Fitting a helical minibinder to a bacterial DNA repair protein

How can a small protein cover a hydrophobic patch that is ringed with charges? Burying nonpolar surface is favorable, but taking water away from a charged group is costly unless something compensates. This site on a bacterial methylated-DNA--protein-cysteine methyltransferase poses that problem to a 67-residue minibinder. Nothing here is measured in a lab: every structure and every outcome is a computed prediction.

Target sequence: MNYYQYQTVLGLLTICEENDAVIAINVGHYSENKGEKRESELIRRTYKQFVEYLDGKRKVFDLPLSLKGTDFQKQVWQALRDIPYGETRSYKQIAVAIGNPKAVRAVGMANNRNPLLIVVPCHRVIGTDGKMVGYAAGMDKKEFLLRLEGSLL

Starting binder: MDKEFLRELEEYMRRLFFEEKVSFFKGFYAVFDRLDKKGLSGDKRREWLREMLRILIRVWTEYQKSQ

Here is the predicted structure of the unmutated complex.
Amino acid sequence: MNYYQYQTVLGLLTICEENDAVIAINVGHYSENKGEKRESELIRRTYKQFVEYLDGKRKVFDLPLSLKGTDFQKQVWQALRDIPYGETRSYKQIAVAIGNPKAVRAVGMANNRNPLLIVVPCHRVIGTDGKMVGYAAGMDKKEFLLRLEGSLL
Amino acid sequence: MDKEFLRELEEYMRRLFFEEKVSFFKGFYAVFDRLDKKGLSGDKRREWLREMLRILIRVWTEYQKSQ
């Protein structure tokens, strides 16, 4: 497992990869004793796409991902990946999309445990009244991302 | 697009970061307040938001490199 860190407009970005796939992307203070601090080619490619996204030049990520979690979490995260750039969904809409319309609270919990910030677009899930509710990296970052994508004006 | 407004906006962002040393998100909210005061909606607001964010990110990046 390799990790590397970059300063970005969102703060300190940490990218982790294992077995030629990206396994984690986090922002903020990150204390991780796993793996070697090494800027691999995959980490550099991931960071490049992240910069392009933040510059408003990239709308879709092209990266090998390895999502680690329960079957339910992976269903939620895959449904998040289907939300197009510039669009949003409610937690209820995600629950319906995964075939579990009663699991709205559990969807919110899985959304908050997203291992791949931005690349798995948990910021695109909002409350039913259009209000922003919860975000693992902080609400100011969620607002910035939504305005960057043009879904919040 | 009013180029004079965008130039004044860039000068304002430069003062916020280089002179007042505010955080990125404090600068983001200050710039966004100016967008709100224009009273724009729809596609015009989307266009202005895109341009203002592009300038904000560019100025912040220049500031970070100067540190």

The binder's second and third helices face the site. There the target offers nonpolar Val9, Phe144 and Leu148, charged Asp140, Lys141, Glu143 and Arg147, and a tail ending at Leu153. Each variant is made from, and compared with, the best design so far, called the template.

1. With tyrosine in place of Phe32, the variant is predicted to match the template as a binder. Both rings, on helix 2, rest against target Arg147. The new hydroxyl adds hydrogen bonds to that arginine and to the backbone of target Leu153, but some packing is lost elsewhere, which may cancel the benefit. Phe32 stays.

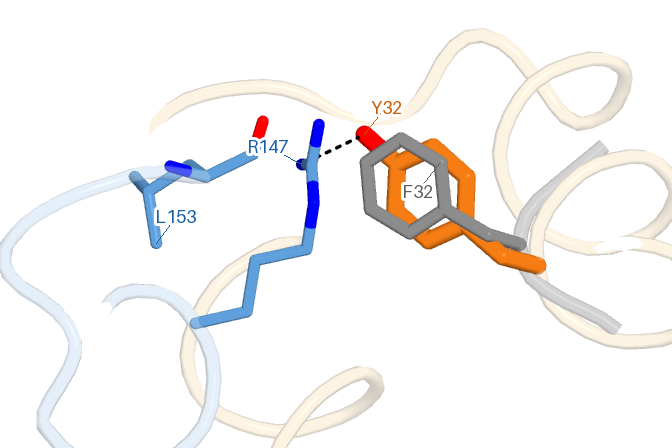
Tyrosine (orange) in place of binder Phe32 (gray), with target Arg147 and Leu153 in blue. Only one of the repeated predictions is pictured each time, with dashes for its possible hydrogen bonds; the description keeps to bonds found in a majority of the models.

2. If asparagine goes in place of Phe25, predicted binding drops sharply. On helix 2, the phenylalanine lies across target Asp140, Lys141 and Phe144, whereas the variant cannot be placed reliably on the target. A short polar amide probably covers too little of that surface.

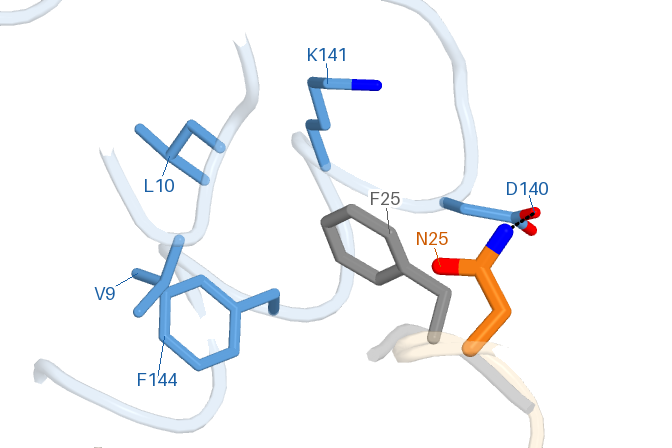
Asparagine in place of binder Phe25, near target Asp140, Lys141 and Phe144.

3. For tryptophan in place of Phe28, the computed verdict is strongly detrimental. Phe28 extends from helix 2 to target Glu143, Phe144 and Arg147, in the middle of the site. With tryptophan, no convincing bound arrangement emerges, which suggests that the double ring is the wrong shape for this space.

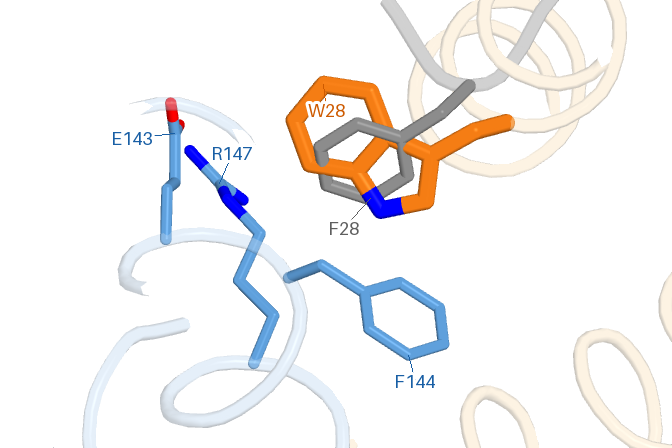
Tryptophan in place of binder Phe28, with target Glu143, Phe144 and Arg147.

4. Put tyrosine in place of Trp60, and the variant is expected to outperform the template by a wide margin. Either ring, on helix 3, touches target Val9, but binder Gln64 now forms a hydrogen bond to the backbone of target Thr8. The smaller ring may let this end of the helix settle against the target's loop. Tyr60 joins the template.

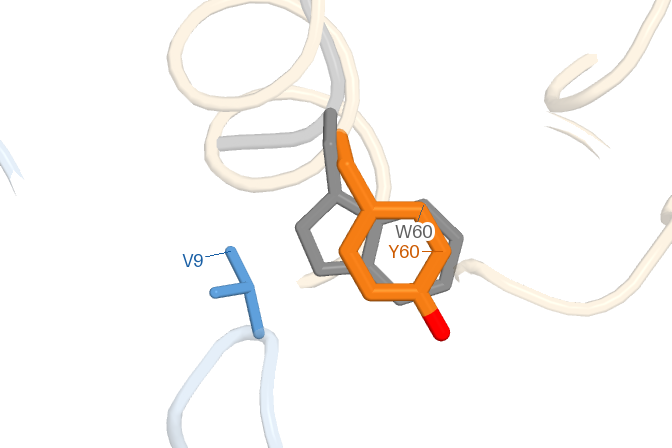
Tyrosine in place of binder Trp60, beside target Val9.

5. With lysine in place of Gln64, modelled binding goes down. Near the end of helix 3, the hydrogen bond to the target's Thr8 backbone disappears, and lysine finds no lasting partner. An amide, which can both donate and accept hydrogen bonds, seems better suited to this loop than a long, mobile amine.

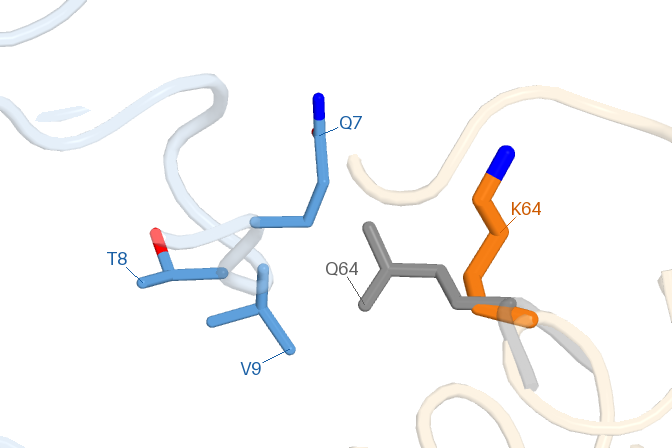
Lysine in place of binder Gln64, with target Gln7, Thr8 and Val9.

6. Methionine in place of Arg45 is predicted to be highly detrimental. This helix 3 arginine leans on target Leu153 and sits close to target Arg147, an apparent charge repulsion. Methionine removes the repulsion and keeps the leucine contact, while binder Phe28 loses touch with target Glu143. Since Leu153 ends the target chain, one possibility is that arginine's charge is useful near the terminal carboxylate.

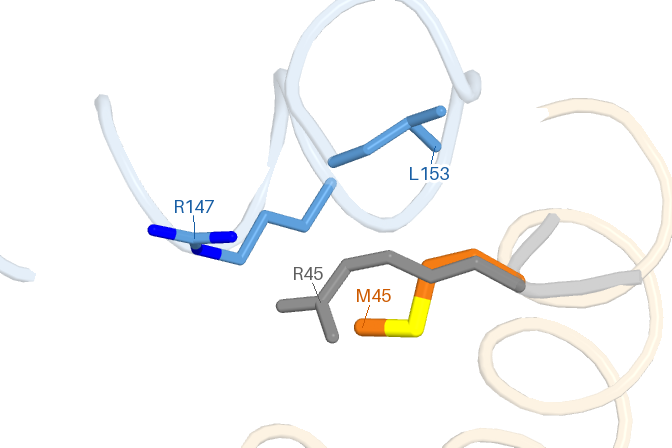
Methionine in place of binder Arg45, with target Arg147 and Leu153.

7. With alanine in place of Leu49, variant and template are expected to bind about equally well. The leucine reaches from helix 3 to target Arg147 and Leu153, and alanine keeps neither contact. Binder Tyr29 also loses a hydrogen bond to target Asp140, while binder Leu53 gains contact with target Phe144. A residue can apparently sit in the interface without being essential to it. The template keeps Leu49.

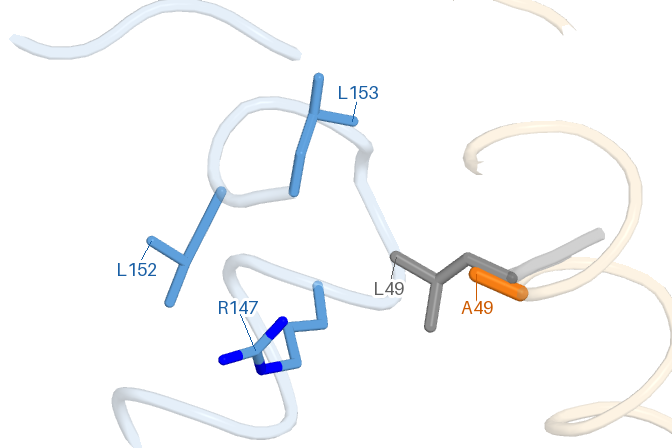
Alanine in place of binder Leu49, with target Arg147, Leu152 and Leu153.

8. If glutamine goes in place of Arg45, predicted binding falls steeply. Glutamine still meets target Leu153, but binder Phe28, Leu49 and Leu53 lose their respective contacts with target Glu143, Leu153 and Arg147, even as Leu53 picks up target Phe144. A neutral polar side chain fails much as methionine does, hinting again that arginine's charged tip matters.

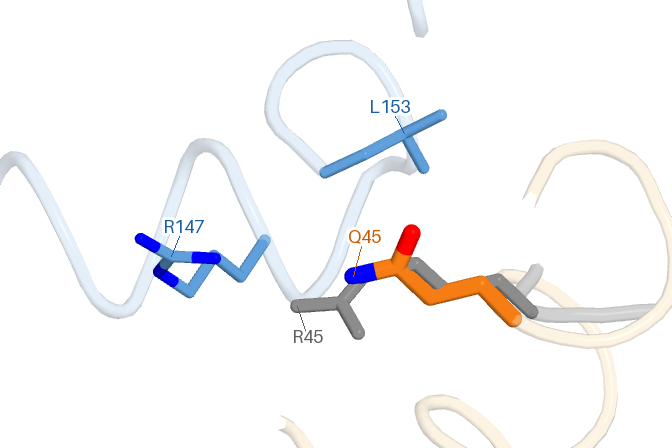
Glutamine in place of binder Arg45, with target Arg147 and Leu153.

9. For valine in place of Ile57, the computed verdict is beneficial. One carbon smaller, valine preserves the contact between helix 3 and target Phe144. Binder Arg54 gains a hydrogen bond to the backbone of target Asp55, while binder Phe25 comes away from Phe144. Trimming the side chain may let the helix seat more comfortably. Val57 is carried forward.

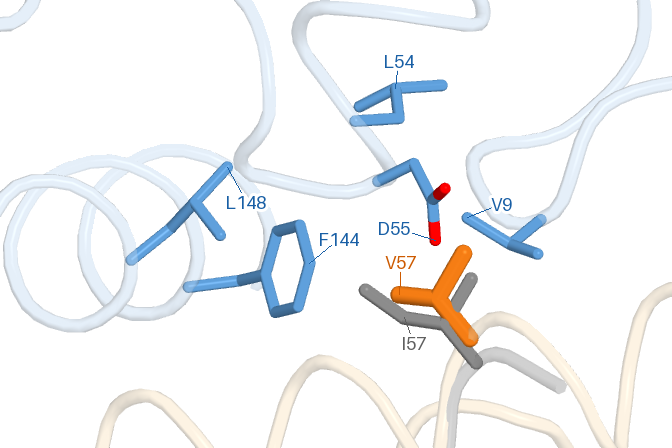
Valine in place of binder Ile57, near target Val9, Asp55, Phe144 and Leu148.

10. Put leucine in place of Phe24, and the template remains by far the better predicted binder. From helix 2, Phe24 bridges Val9 in the target's loop and Phe144 in the target's helix. The leucine variant has no dependable binding position. Hydrophobicity alone seems insufficient, and a broad, flat ring may be needed to span the two.

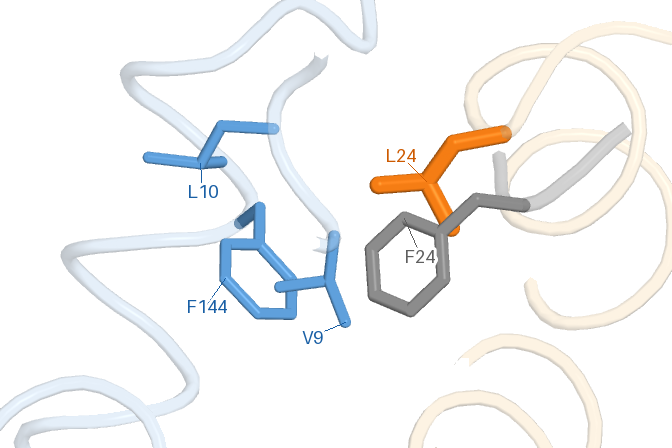
Leucine in place of binder Phe24, with target Val9, Leu10 and Phe144.

11. With methionine in place of Phe32, modelled binding goes up. Methionine lies against target Arg147 as the ring does, and binder Arg54 loses its hydrogen bond to target Asp55, so the contacts do not explain the gain. Perhaps a flexible, uncharged chain follows the arginine's shape more closely. Met32 enters the template.

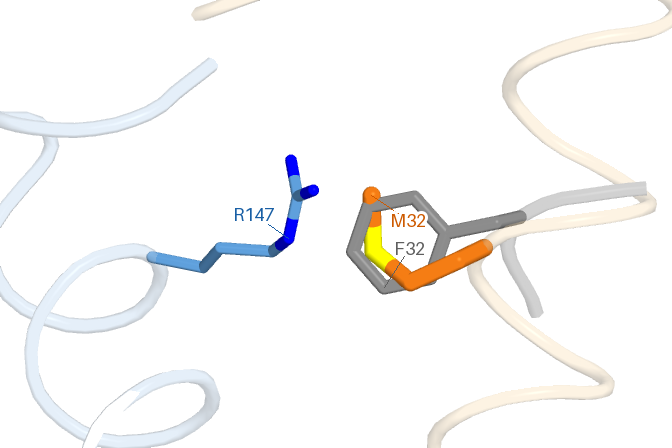
Methionine in place of binder Phe32, beside target Arg147.

12. Valine in place of Arg45 is computed to be detrimental. In this template the arginine both touches target Leu153 and hydrogen-bonds to its backbone, and valine retains only the nonpolar contact. The bond from binder Tyr29 to target Asp140 also goes. As with methionine and glutamine, simply touching the target's tail does not appear to replace what arginine provides.

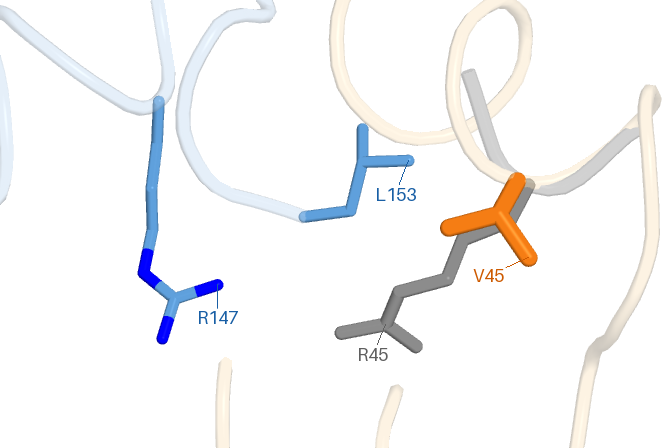
Valine in place of binder Arg45, with target Arg147 and Leu153.

13. With histidine in place of Arg54, the variant is predicted to draw level with the template. This helix 3 arginine now only grazes target Asp55, Gly56 and Lys57, and histidine just brushes Asp55. There is probably little to win or lose this far out on the rim, and Arg54 stays.

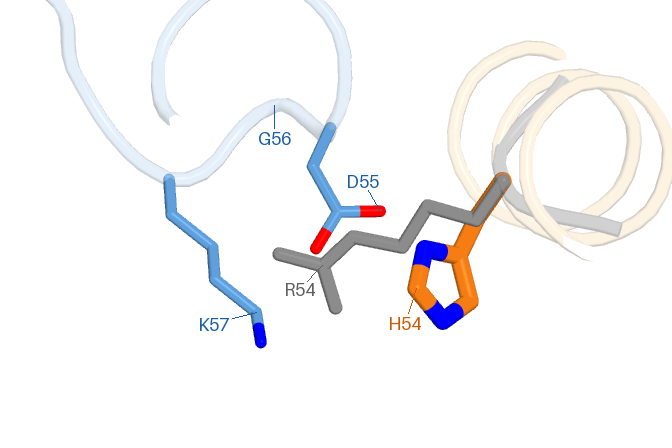
Histidine in place of binder Arg54, with target Asp55, Gly56 and Lys57.

14. If glutamate goes in place of Met32, binding is expected to weaken. Glutamate keeps the contact with target Arg147 and adds a salt bridge to it, while binder Tyr29 loses its hydrogen bond to target Asp140. The ion pair may not repay the cost of stripping water from a carboxylate.

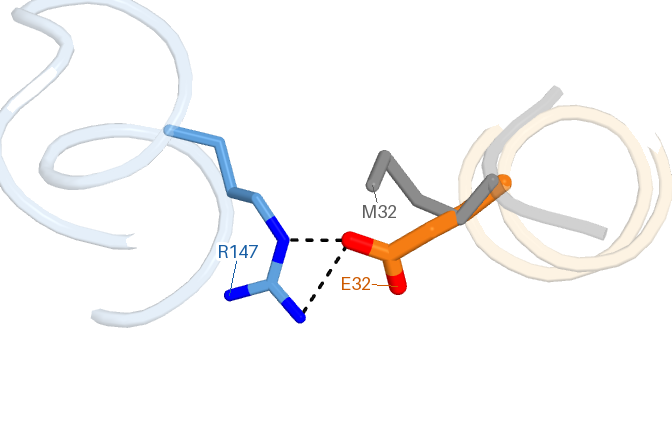
Glutamate in place of binder Met32, beside target Arg147.

15. For arginine in place of Phe25, the predicted effect is inconsequential. The ring now contacts target Leu10, Asp140 and Lys141, whereas arginine rests against Asp140 alone. Its long chain may supply coverage that asparagine cannot, although the two are tried on different templates. Phe25 is retained.

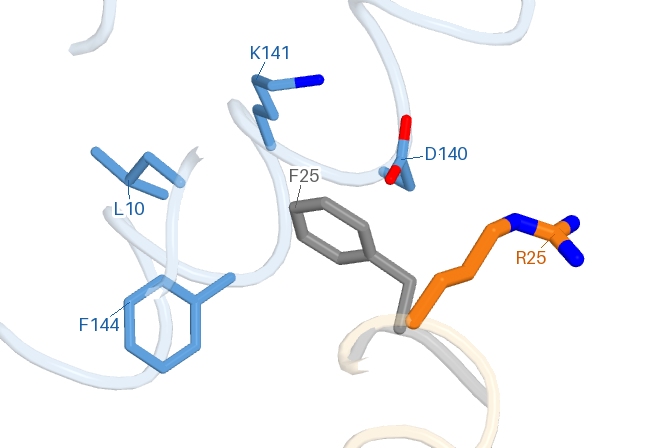
Arginine in place of binder Phe25, with target Leu10, Asp140, Lys141 and Phe144.

16. Put glutamate in place of Lys3, and the variant matches the template in modelled binding. Neither side chain makes lasting contact with the target from this spot on helix 1, which is presumably why even a charge reversal is tolerated. The template is unchanged.

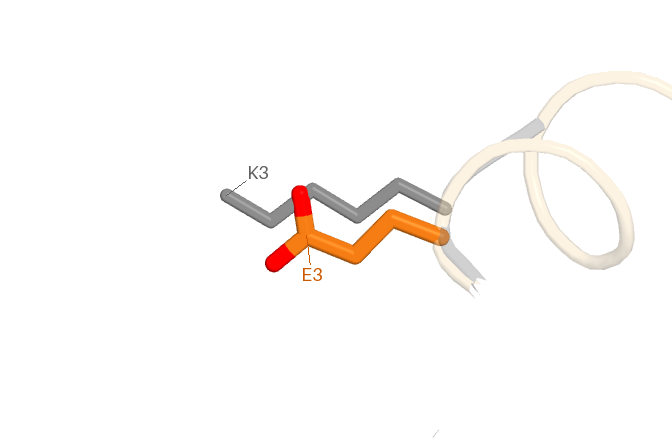
Glutamate in place of binder Lys3, with no target residue near enough to show.

17. With valine in place of Phe28, predicted binding plunges. The ring's contacts with target Glu143, Phe144 and Arg147 give way to a complex with no trustworthy arrangement. Since larger tryptophan and smaller valine both fail, this position seems to need a close match to phenylalanine's size and shape.

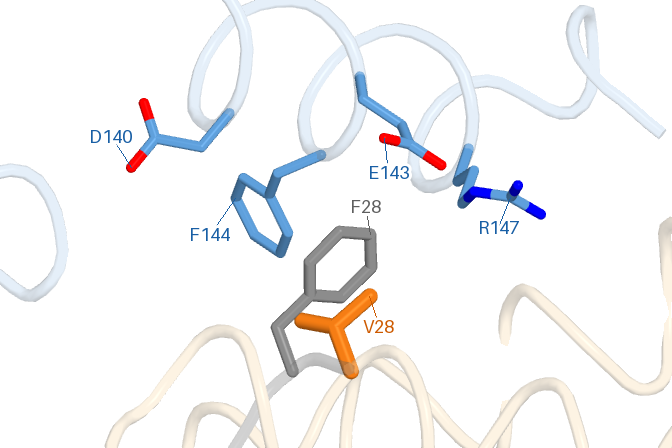
Valine in place of binder Phe28, with target Asp140, Glu143, Phe144 and Arg147.

18. Lysine in place of Arg14 is computed to be inconsequential. The substitution conserves a positive charge on helix 1, where neither residue engages the target. Binder Arg54 ends up near the like charge of target Lys57, at no evident cost. Arg14 stays.

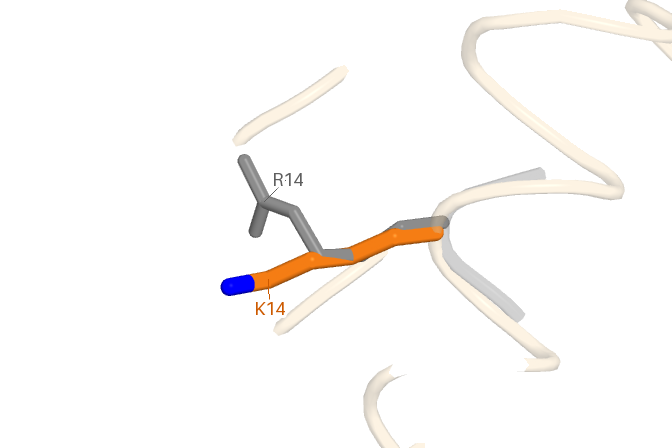
Lysine in place of binder Arg14, with no target residue near enough to show.

19. With isoleucine in place of Tyr29, the template is expected to be much the better binder. From helix 2, the tyrosine lies against target Asp140 and hydrogen-bonds to both it and target Glu143. Isoleucine only touches Glu143, and the binder shifts. Its Asp33 gains a salt bridge to target Arg147, but its Phe28, Met32 and Arg45 each lose a packing contact. The tyrosine's hydrogen bonds probably help hold the interface in register.

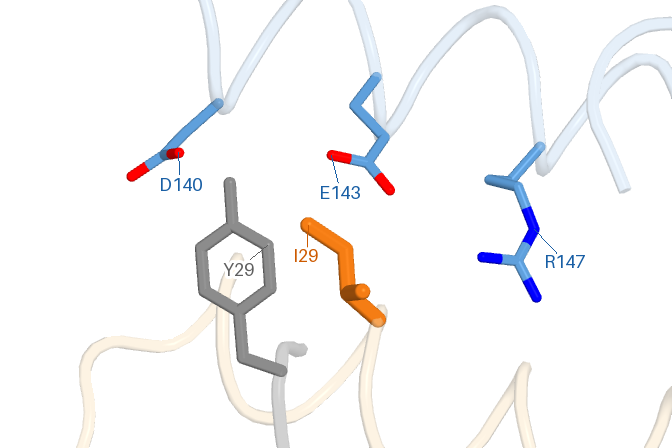
Isoleucine in place of binder Tyr29, with target Asp140, Glu143 and Arg147.

The best design overall has methionine in place of Phe32, valine in place of Ile57 and tyrosine in place of Trp60. It is predicted to bind far better than the start, and its interface is modelled with confidence.

Final binder: MDKEFLRELEEYMRRLFFEEKVSFFKGFYAVMDRLDKKGLSGDKRREWLREMLRILVRVYTEYQKSQ

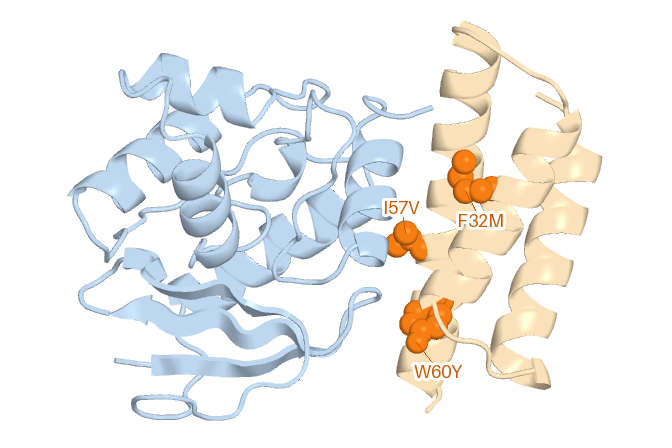
The final complex, with the target in pale blue, the binder in pale orange and the side chains that differ from the start as orange spheres.

Against this target, the predictions favor an aromatic face on binder helix 2. Phe24 spans target Val9 and Phe144, Phe28 fits against target Glu143, Phe144 and Arg147, and Tyr29 offers a hydroxyl to target Asp140 and Glu143. Binder position 25 accepts either phenylalanine or arginine, so it seems to need reach more than aromaticity. At position 32, flexible, uncharged methionine is the best of the partners tried for target Arg147.

On binder helix 3, the predictions favor arginine at position 45 beside the target's tail, compact valine at 57 against target Phe144, tyrosine at 60 against target Val9, and glutamine at 64 for the backbone of target Thr8. Binder positions 49 and 54, like 3 and 14 on helix 1, each tolerate the one substitution tried.

The predictions argue against resizing the ring at binder position 28, trading the rings at 24 or 29 for branched aliphatic side chains, and placing a short polar residue at 25 or lysine at 64. They also caution against designing by charge alone: both offering target Arg147 a salt bridge from position 32 and removing the neighboring positive charge at position 45 lower predicted binding.